Mutating an antibody Fv against CutA

The target was the bacterial divalent-cation tolerance protein CutA: MSAEPQAVVVLSTAPSPEVAAQVARELVDAELAACVNVVPGVRSIYRWQGKVHDEGELLLVIKTTPALQERLLEKLAQVHPYDVPEGLALPTQGGSPAYLRWIHEVTA

The starting Fv, numbered sequentially along each chain: VH: QVQLQQPGAELVKPGASVKLSCKASGYIFTEFFMHWVKQRPGRGLEWIGRIFPLVDEVKYNEKFKSKATLTVDKPSSTAYMQLSSLTSEDSAVYYCARIFNFPRGHDNYWGQGTTLTVSS VL: QAVVTQESALTTSPGETVTLTCRSSTGAITAINYVNWVQEKPDHLFTGLIGGTSKRLPGVPARFSGSLIGDKAALTITGAQTEDEAIYFCALKYNNLRVFGGGTKLTVL

Modelled complex:
């Protein structure tokens, strides 16, 4: 029985649909991500410079592998327009076997 | 109001080192990058590097990696750039600038620059 | 390594619309380059105009606008004024670095 590979989900955000699409394309074209979902309608509420901000953003849900997550986070920081972009890696506990294999095949 | 104070001029001899200062006020110093930029006539602007005081992280333009050292003093909200082994090629105006993308990093605030003259 | 190219000089007249451009040697400028435009006036006075490619910074007159046109970034001044005579630099975020253009000297006659 072969061990099923694991996936990592990386969460990030973007200020506009155009930025979100281009970041996603950079990661997929580099074969560091198998897929990036771009989710509109996010409100980011945060404290900065002593004030609470409320900004509209899009969520990026990025699918990659444990072996690639460090390289993906580096690439994300390189291509992302923000100076401190969100890049939060979440290990998966499992997934559908064909989908997990696909993630690994397209990021090899 | 945001202010970045730099000394107007420095005169130094070739081979020496100099430490240029940039005193920031009017904002929370640790939450923005501080950038350093070199300007020589006819050469445009050259990005030297930046420091993030919150985490003491520095990023350099490879061209300047062995020339410049960026530091901060958080209590005084002051950024420093040390330039080593000075030559006439280092004579320029040096700016500190607050440039930041996200969350509200669309602002660009510049110091008035320090004119560095390296002469024998 | 990226080289950012701007017109070296442009001349316009009061009331005219002028467009300054910014081009990258590495290819088309896109939304992720997050183009910034800064104005330099005499005595090394730098003022930020545009950030995030098209967002006017606080206090910047409405006649200044930023955009992407084809493969280039553009700064458009709609109805130029004599005080707009200055040097204009674009800057790109590229590979977690900043790259400045050579600057465009705008003359308003």

Nothing was measured; every structure and outcome here came from computational prediction.

Trial 1 combined F to Y at heavy position 52 with K to T at light position 93 and R to W at light position 98. Expected binding was about unchanged. Heavy Y52 still lay against target V84, while CDR-L3 gave up hydrogen bonds to the backbone of target A77 and H80 and a salt bridge to target D83. Those polar links were apparently dispensable here.

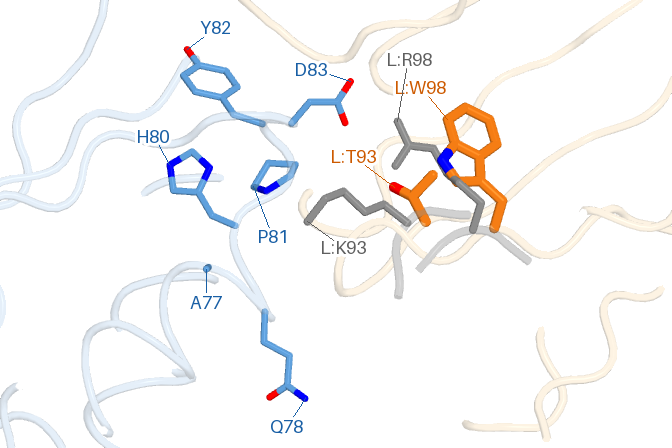
Light K93T and R98W near target A77, H80 and D83, with old side chains gray, new ones orange and target residues blue. Each close-up shows one of several predicted models, with close polar atoms joined by dashes; the text counts only contacts that most of the models share.

Trial 2 changed N to K at heavy position 101 and N to D at peripheral light position 96, and the variant was expected to be a weaker binder. In CDR-H3, N101 had hydrogen-bonded to target P81 and D83. The lysine lay against target W48 instead, and heavy F100 lost its packing, suggesting that the loop had slipped.

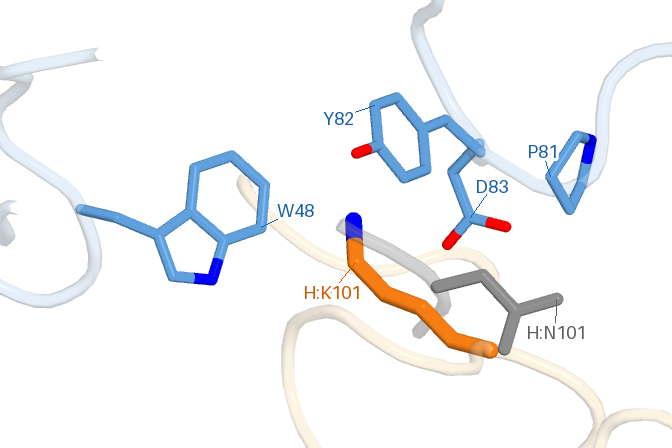
Heavy N101K with target W48, P81, Y82 and D83.

Trial 3 tried F to P at heavy position 33 and Y to I at light position 34, with little predicted effect. Isoleucine covered target P81, as the tyrosine had. Proline surrendered most of the packing on target D83 and V84, but CDR-H2 picked up both, perhaps compensating.

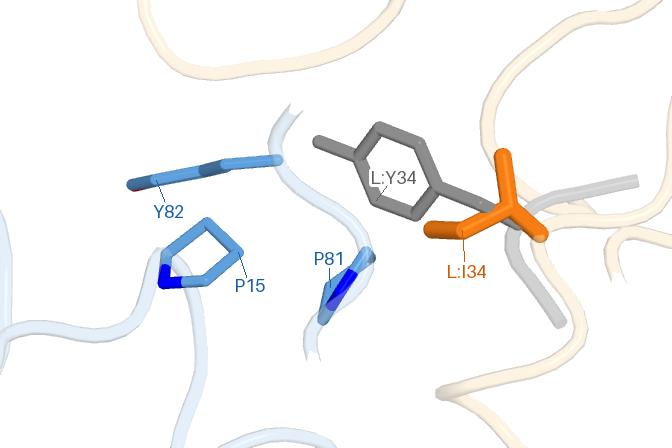
Light Y34I with target P15, P81 and Y82.

Trial 4 made E to T at heavy position 31, F to Y at heavy position 32 and T to S at light position 30. A much weaker binder was expected. CDR-H1 lost hydrogen bonds to the backbone of target W48 and Q49, and heavy Y32 no longer rested on W48. The serine only grazed target Q22, and heavy R104 lost its salt bridge to target E55. These losses may have added up.

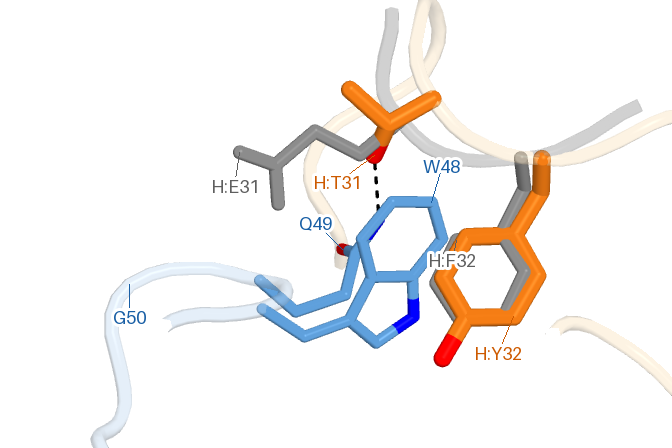
Heavy E31T and F32Y beside target W48 and Q49.

Trial 5 introduced Y to W at light position 34 and K to D at light position 93, leaving predicted binding much the same. The larger ring reached target P15 as well as P81, possibly offsetting the loss of the lysine's hydrogen bonds and of the light R98 salt bridge.

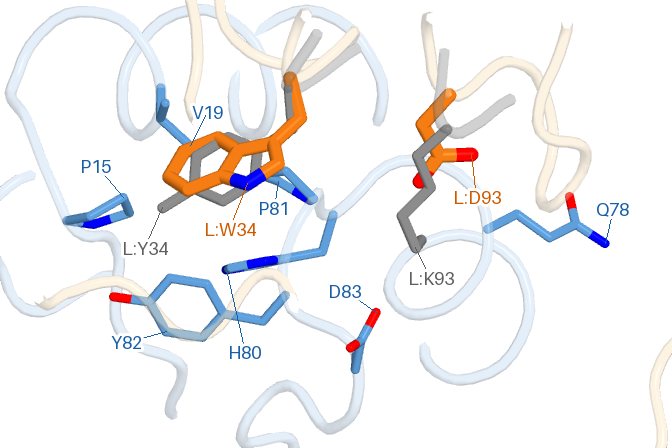
Light K93D and Y34W near target P15, H80 and P81.

Trial 6 paired P to L at heavy position 103 with Y to K at light position 34, giving what was expected to be a far weaker binder. The original residues had rested on target Y46 and P81, respectively. The variant could not be placed reliably, so its contacts offered no explanation.

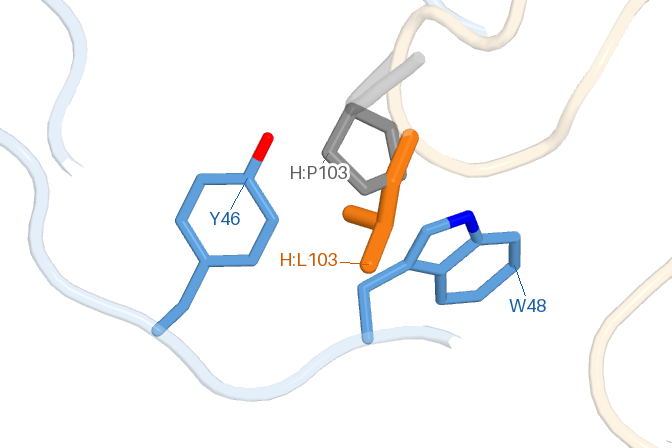
Heavy P103L with target Y46 and W48.

Trial 7 changed F to M at heavy position 33 and I to N at light position 32. The prediction was for a weaker binder. In CDR-L1, I32 had nestled among target V19, Q22, E26, V79 and P81. Asparagine hydrogen-bonded to the V79 backbone but abandoned much of this patch, probably being too polar for it. The methionine also lost target V84.

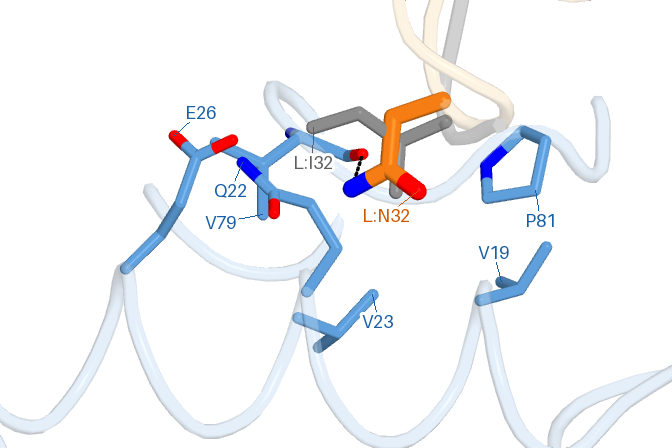
Light I32N among target V19, Q22, V79 and P81.

Trial 8 tested I to K at heavy position 99 and I to H at light position 32, and this too was expected to be a weaker binder. Heavy 99 stayed marginal to target D83. Histidine bonded to the target V79 backbone but lost V19 and P81, again suggesting that a polar group was a poor trade for aliphatic packing.

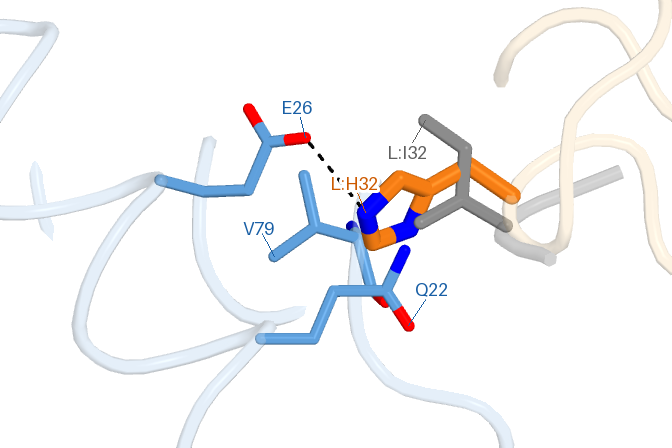
Light I32H with target Q22, E26 and V79, the old binder laid onto the new pose.

Trial 9 brought N to R at heavy position 101 and N to G at light position 95. The result was expected to be a much weaker binder. Heavy N101 had gripped target P81 through D83, whereas light N95 only brushed target Q78. No trustworthy complex emerged to show what had happened.

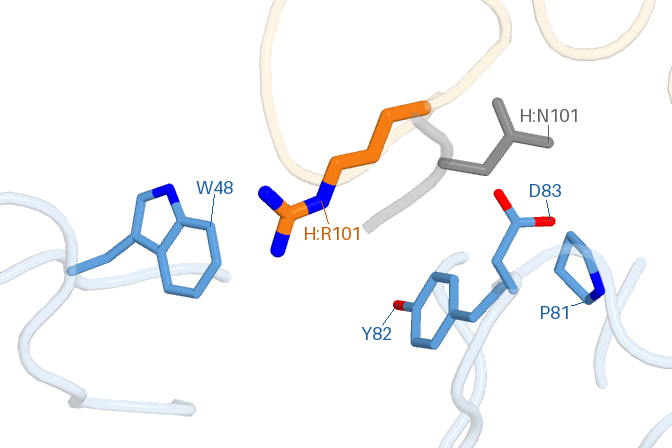
Heavy N101R with target W48, P81, Y82 and D83.

Trial 10 made F to N at heavy position 102 and P to L at heavy position 103, for an expected weaker binder. Position 102 lost its faint contact, the leucine sat on target P81 rather than Y46, and heavy F100 left target W48, D83 and V84. CDR-H3 seemed to have been displaced.

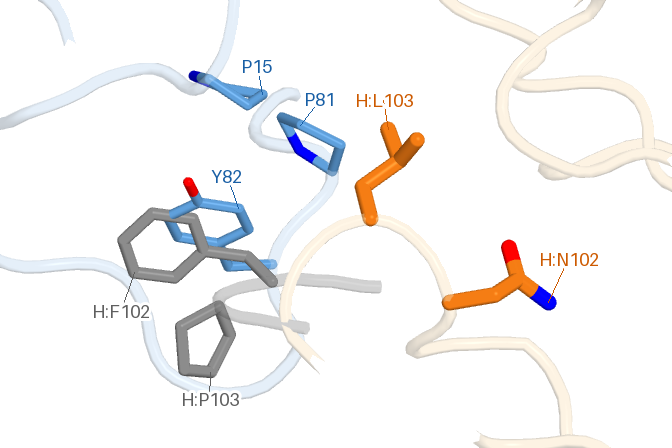
Heavy P103L and F102N near target P15, P81 and Y82, the old binder laid onto the new pose.

Trial 11 combined F to Y at heavy position 52 with T to L at light position 30. This was expected to be a stronger binder and replaced the starting Fv as the working design. Heavy Y52 kept target V84. The leucine hardly touched target Q22, but the backbone of light A31 and I32 now hydrogen-bonded to it, although I32 lost some packing. A resettled CDR-L1 may have helped.

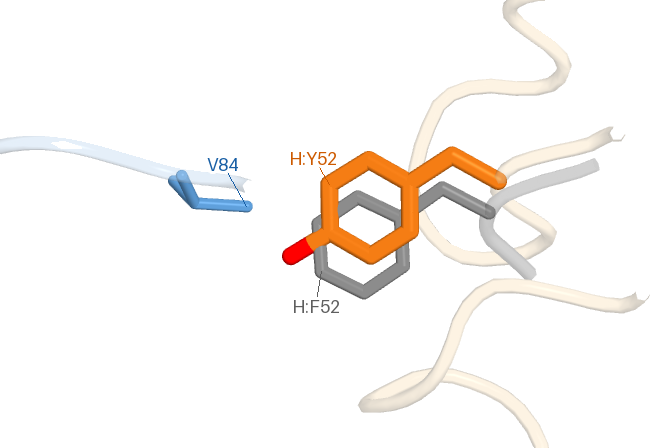
Heavy F52Y against target V84.

Trial 12 changed E to D at heavy position 31, P to R at heavy position 103 and Y to N at light position 34. With a stronger binder expected, all three mutations entered the working design. The proline had by then been lying against target E55, E57 and Y82. Arginine plausibly suited this acidic, aromatic surface, forming salt bridges to E57 and E86 and packing on Y46 and Y82. Light N34 added a hydrogen bond to the target P81 backbone, while the shorter heavy D31 held target Q49 less extensively.

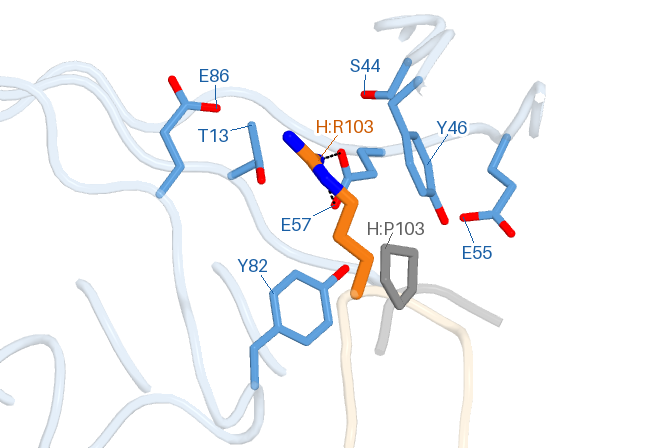
Heavy P103R among target Y46, E57, Y82 and E86.

Trial 13 paired N to R at heavy position 101 with G to H at heavy position 105. The variant was expected to be a stronger binder and became the working design. Heavy R101 preserved the main-chain hydrogen bonds to target D83. Where glycine had made no lasting contact, histidine hydrogen-bonded to target Y46 and packed among Y46, W48 and H53. That was a plausible source of the gain, though neither mutation was tested alone. Given trial 9, the arginine's effect probably depended on its surroundings.

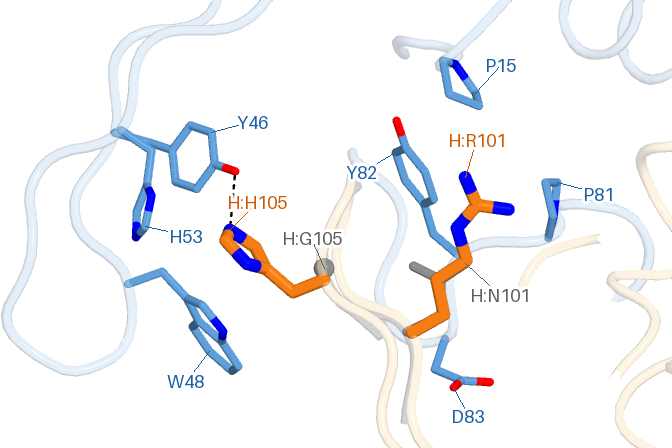
Heavy N101R and G105H with target Y46, W48, H53 and D83.

Trial 14 tried A to I at light position 31 and R to D at light position 98. A weaker binder was expected. Isoleucine added packing on target E18, V19 and Q22, but the salt bridge to target D83 vanished. Since tryptophan at light 98 had been tolerated, repulsion between the aspartates may have mattered more than the missing bridge.

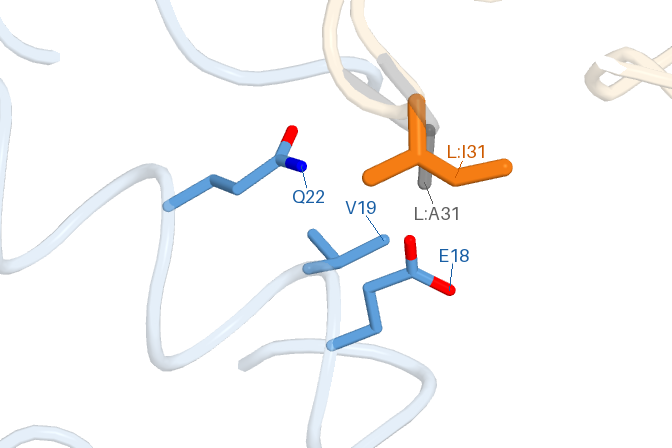
Light A31I against target E18, V19 and Q22.

Trial 15 made A to L at light position 31 and N to G at light position 95, and expected binding held steady. Leucine gained target V19 as light I32 lost it, apparently an even exchange. Glycine dropped a backbone hydrogen bond to target Q78, while light K93 acquired one.

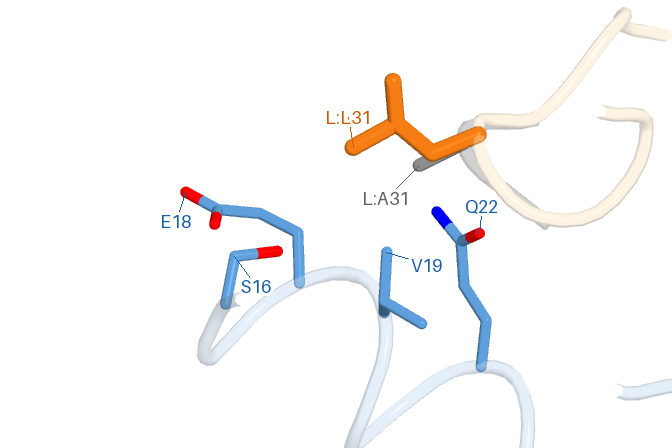
Light A31L near target E18, V19 and Q22.

Trial 16 introduced D to E at heavy position 31 and N to W at light position 95. The variant was expected to bind about as well as the working design. Either acid hydrogen-bonded to target Q49. Tryptophan traded the backbone hydrogen bond to target Q78 for packing on K75, Q78 and V79, so this edge seemed permissive.

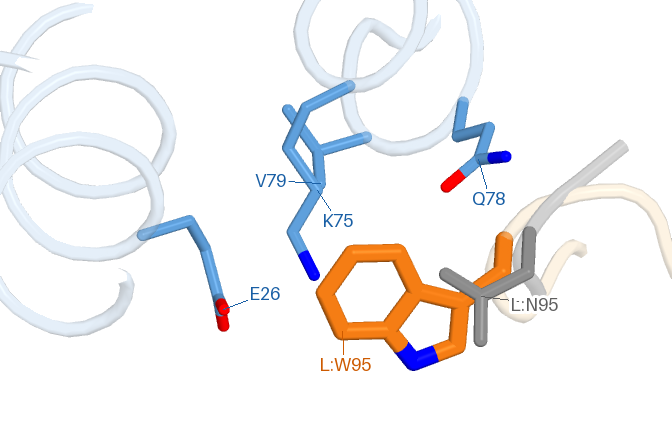
Light N95W against target K75, Q78 and V79.

Trial 17 changed F to N at heavy position 33 and F to V at heavy position 102, yielding an expected weaker binder. Both new residues hydrogen-bonded to target D83, the valine through its backbone. However, the ring at heavy 102 that had covered target Y46 and W48 was gone, and heavy F100 lost its packing, as in trial 10. The new bonds probably could not replace that aromatic contact.

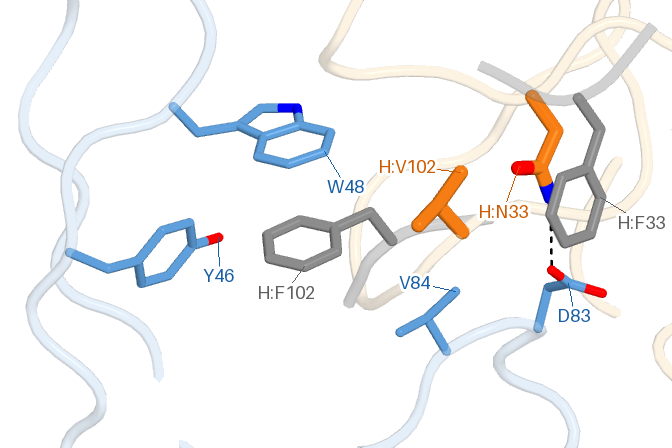
Heavy F102V and F33N with target Y46, W48, D83 and V84.

The best design came from trial 13, carried the mutations of trials 11 to 13, and was expected to be a far stronger binder than the start: VH: QVQLQQPGAELVKPGASVKLSCKASGYIFTDFFMHWVKQRPGRGLEWIGRIYPLVDEVKYNEKFKSKATLTVDKPSSTAYMQLSSLTSEDSAVYYCARIFRFRRHHDNYWGQGTTLTVSS VL: QAVVTQESALTTSPGETVTLTCRSSTGAILAINNVNWVQEKPDHLFTGLIGGTSKRLPGVPARFSGSLIGDKAALTITGAQTEDEAIYFCALKYNNLRVFGGGTKLTVL

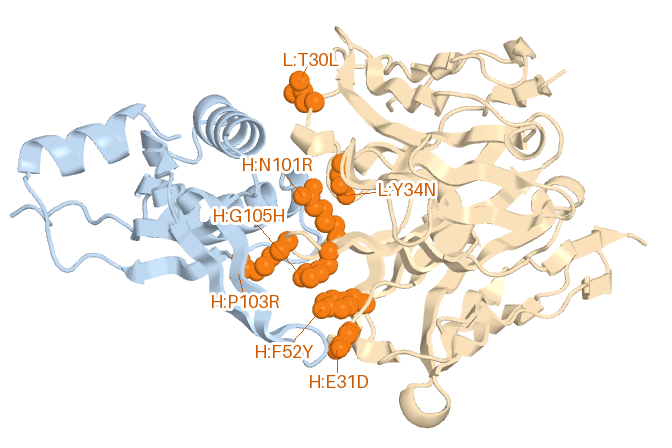
The final complex, target pale blue and binder pale orange, with mutated side chains as orange spheres.

The predictions favored a CDR-H3 that covered the target's Y46, W48 and H53 with rings (heavy F100, F102 and H105), met target E57 and E55 with arginines (heavy 103 and 104), and bonded to target D83 through the backbone at heavy 101. They also favored an acid at heavy 31 for target Q49 and phenylalanine at heavy 32 for W48. On the light chain, they favored aliphatic I32 against target V19 and P81, with the CDR-L1 backbone bonded to target Q22. Light 93 and 95 appeared more forgiving.

With the caveat that mutations always came in groups, the predictions argued against polar residues at light 32, lysine at light 34, an acid at light 98, leucine at heavy 103, loss of the ring at heavy 102, and anything that pulled heavy F100 off target W48 and D83.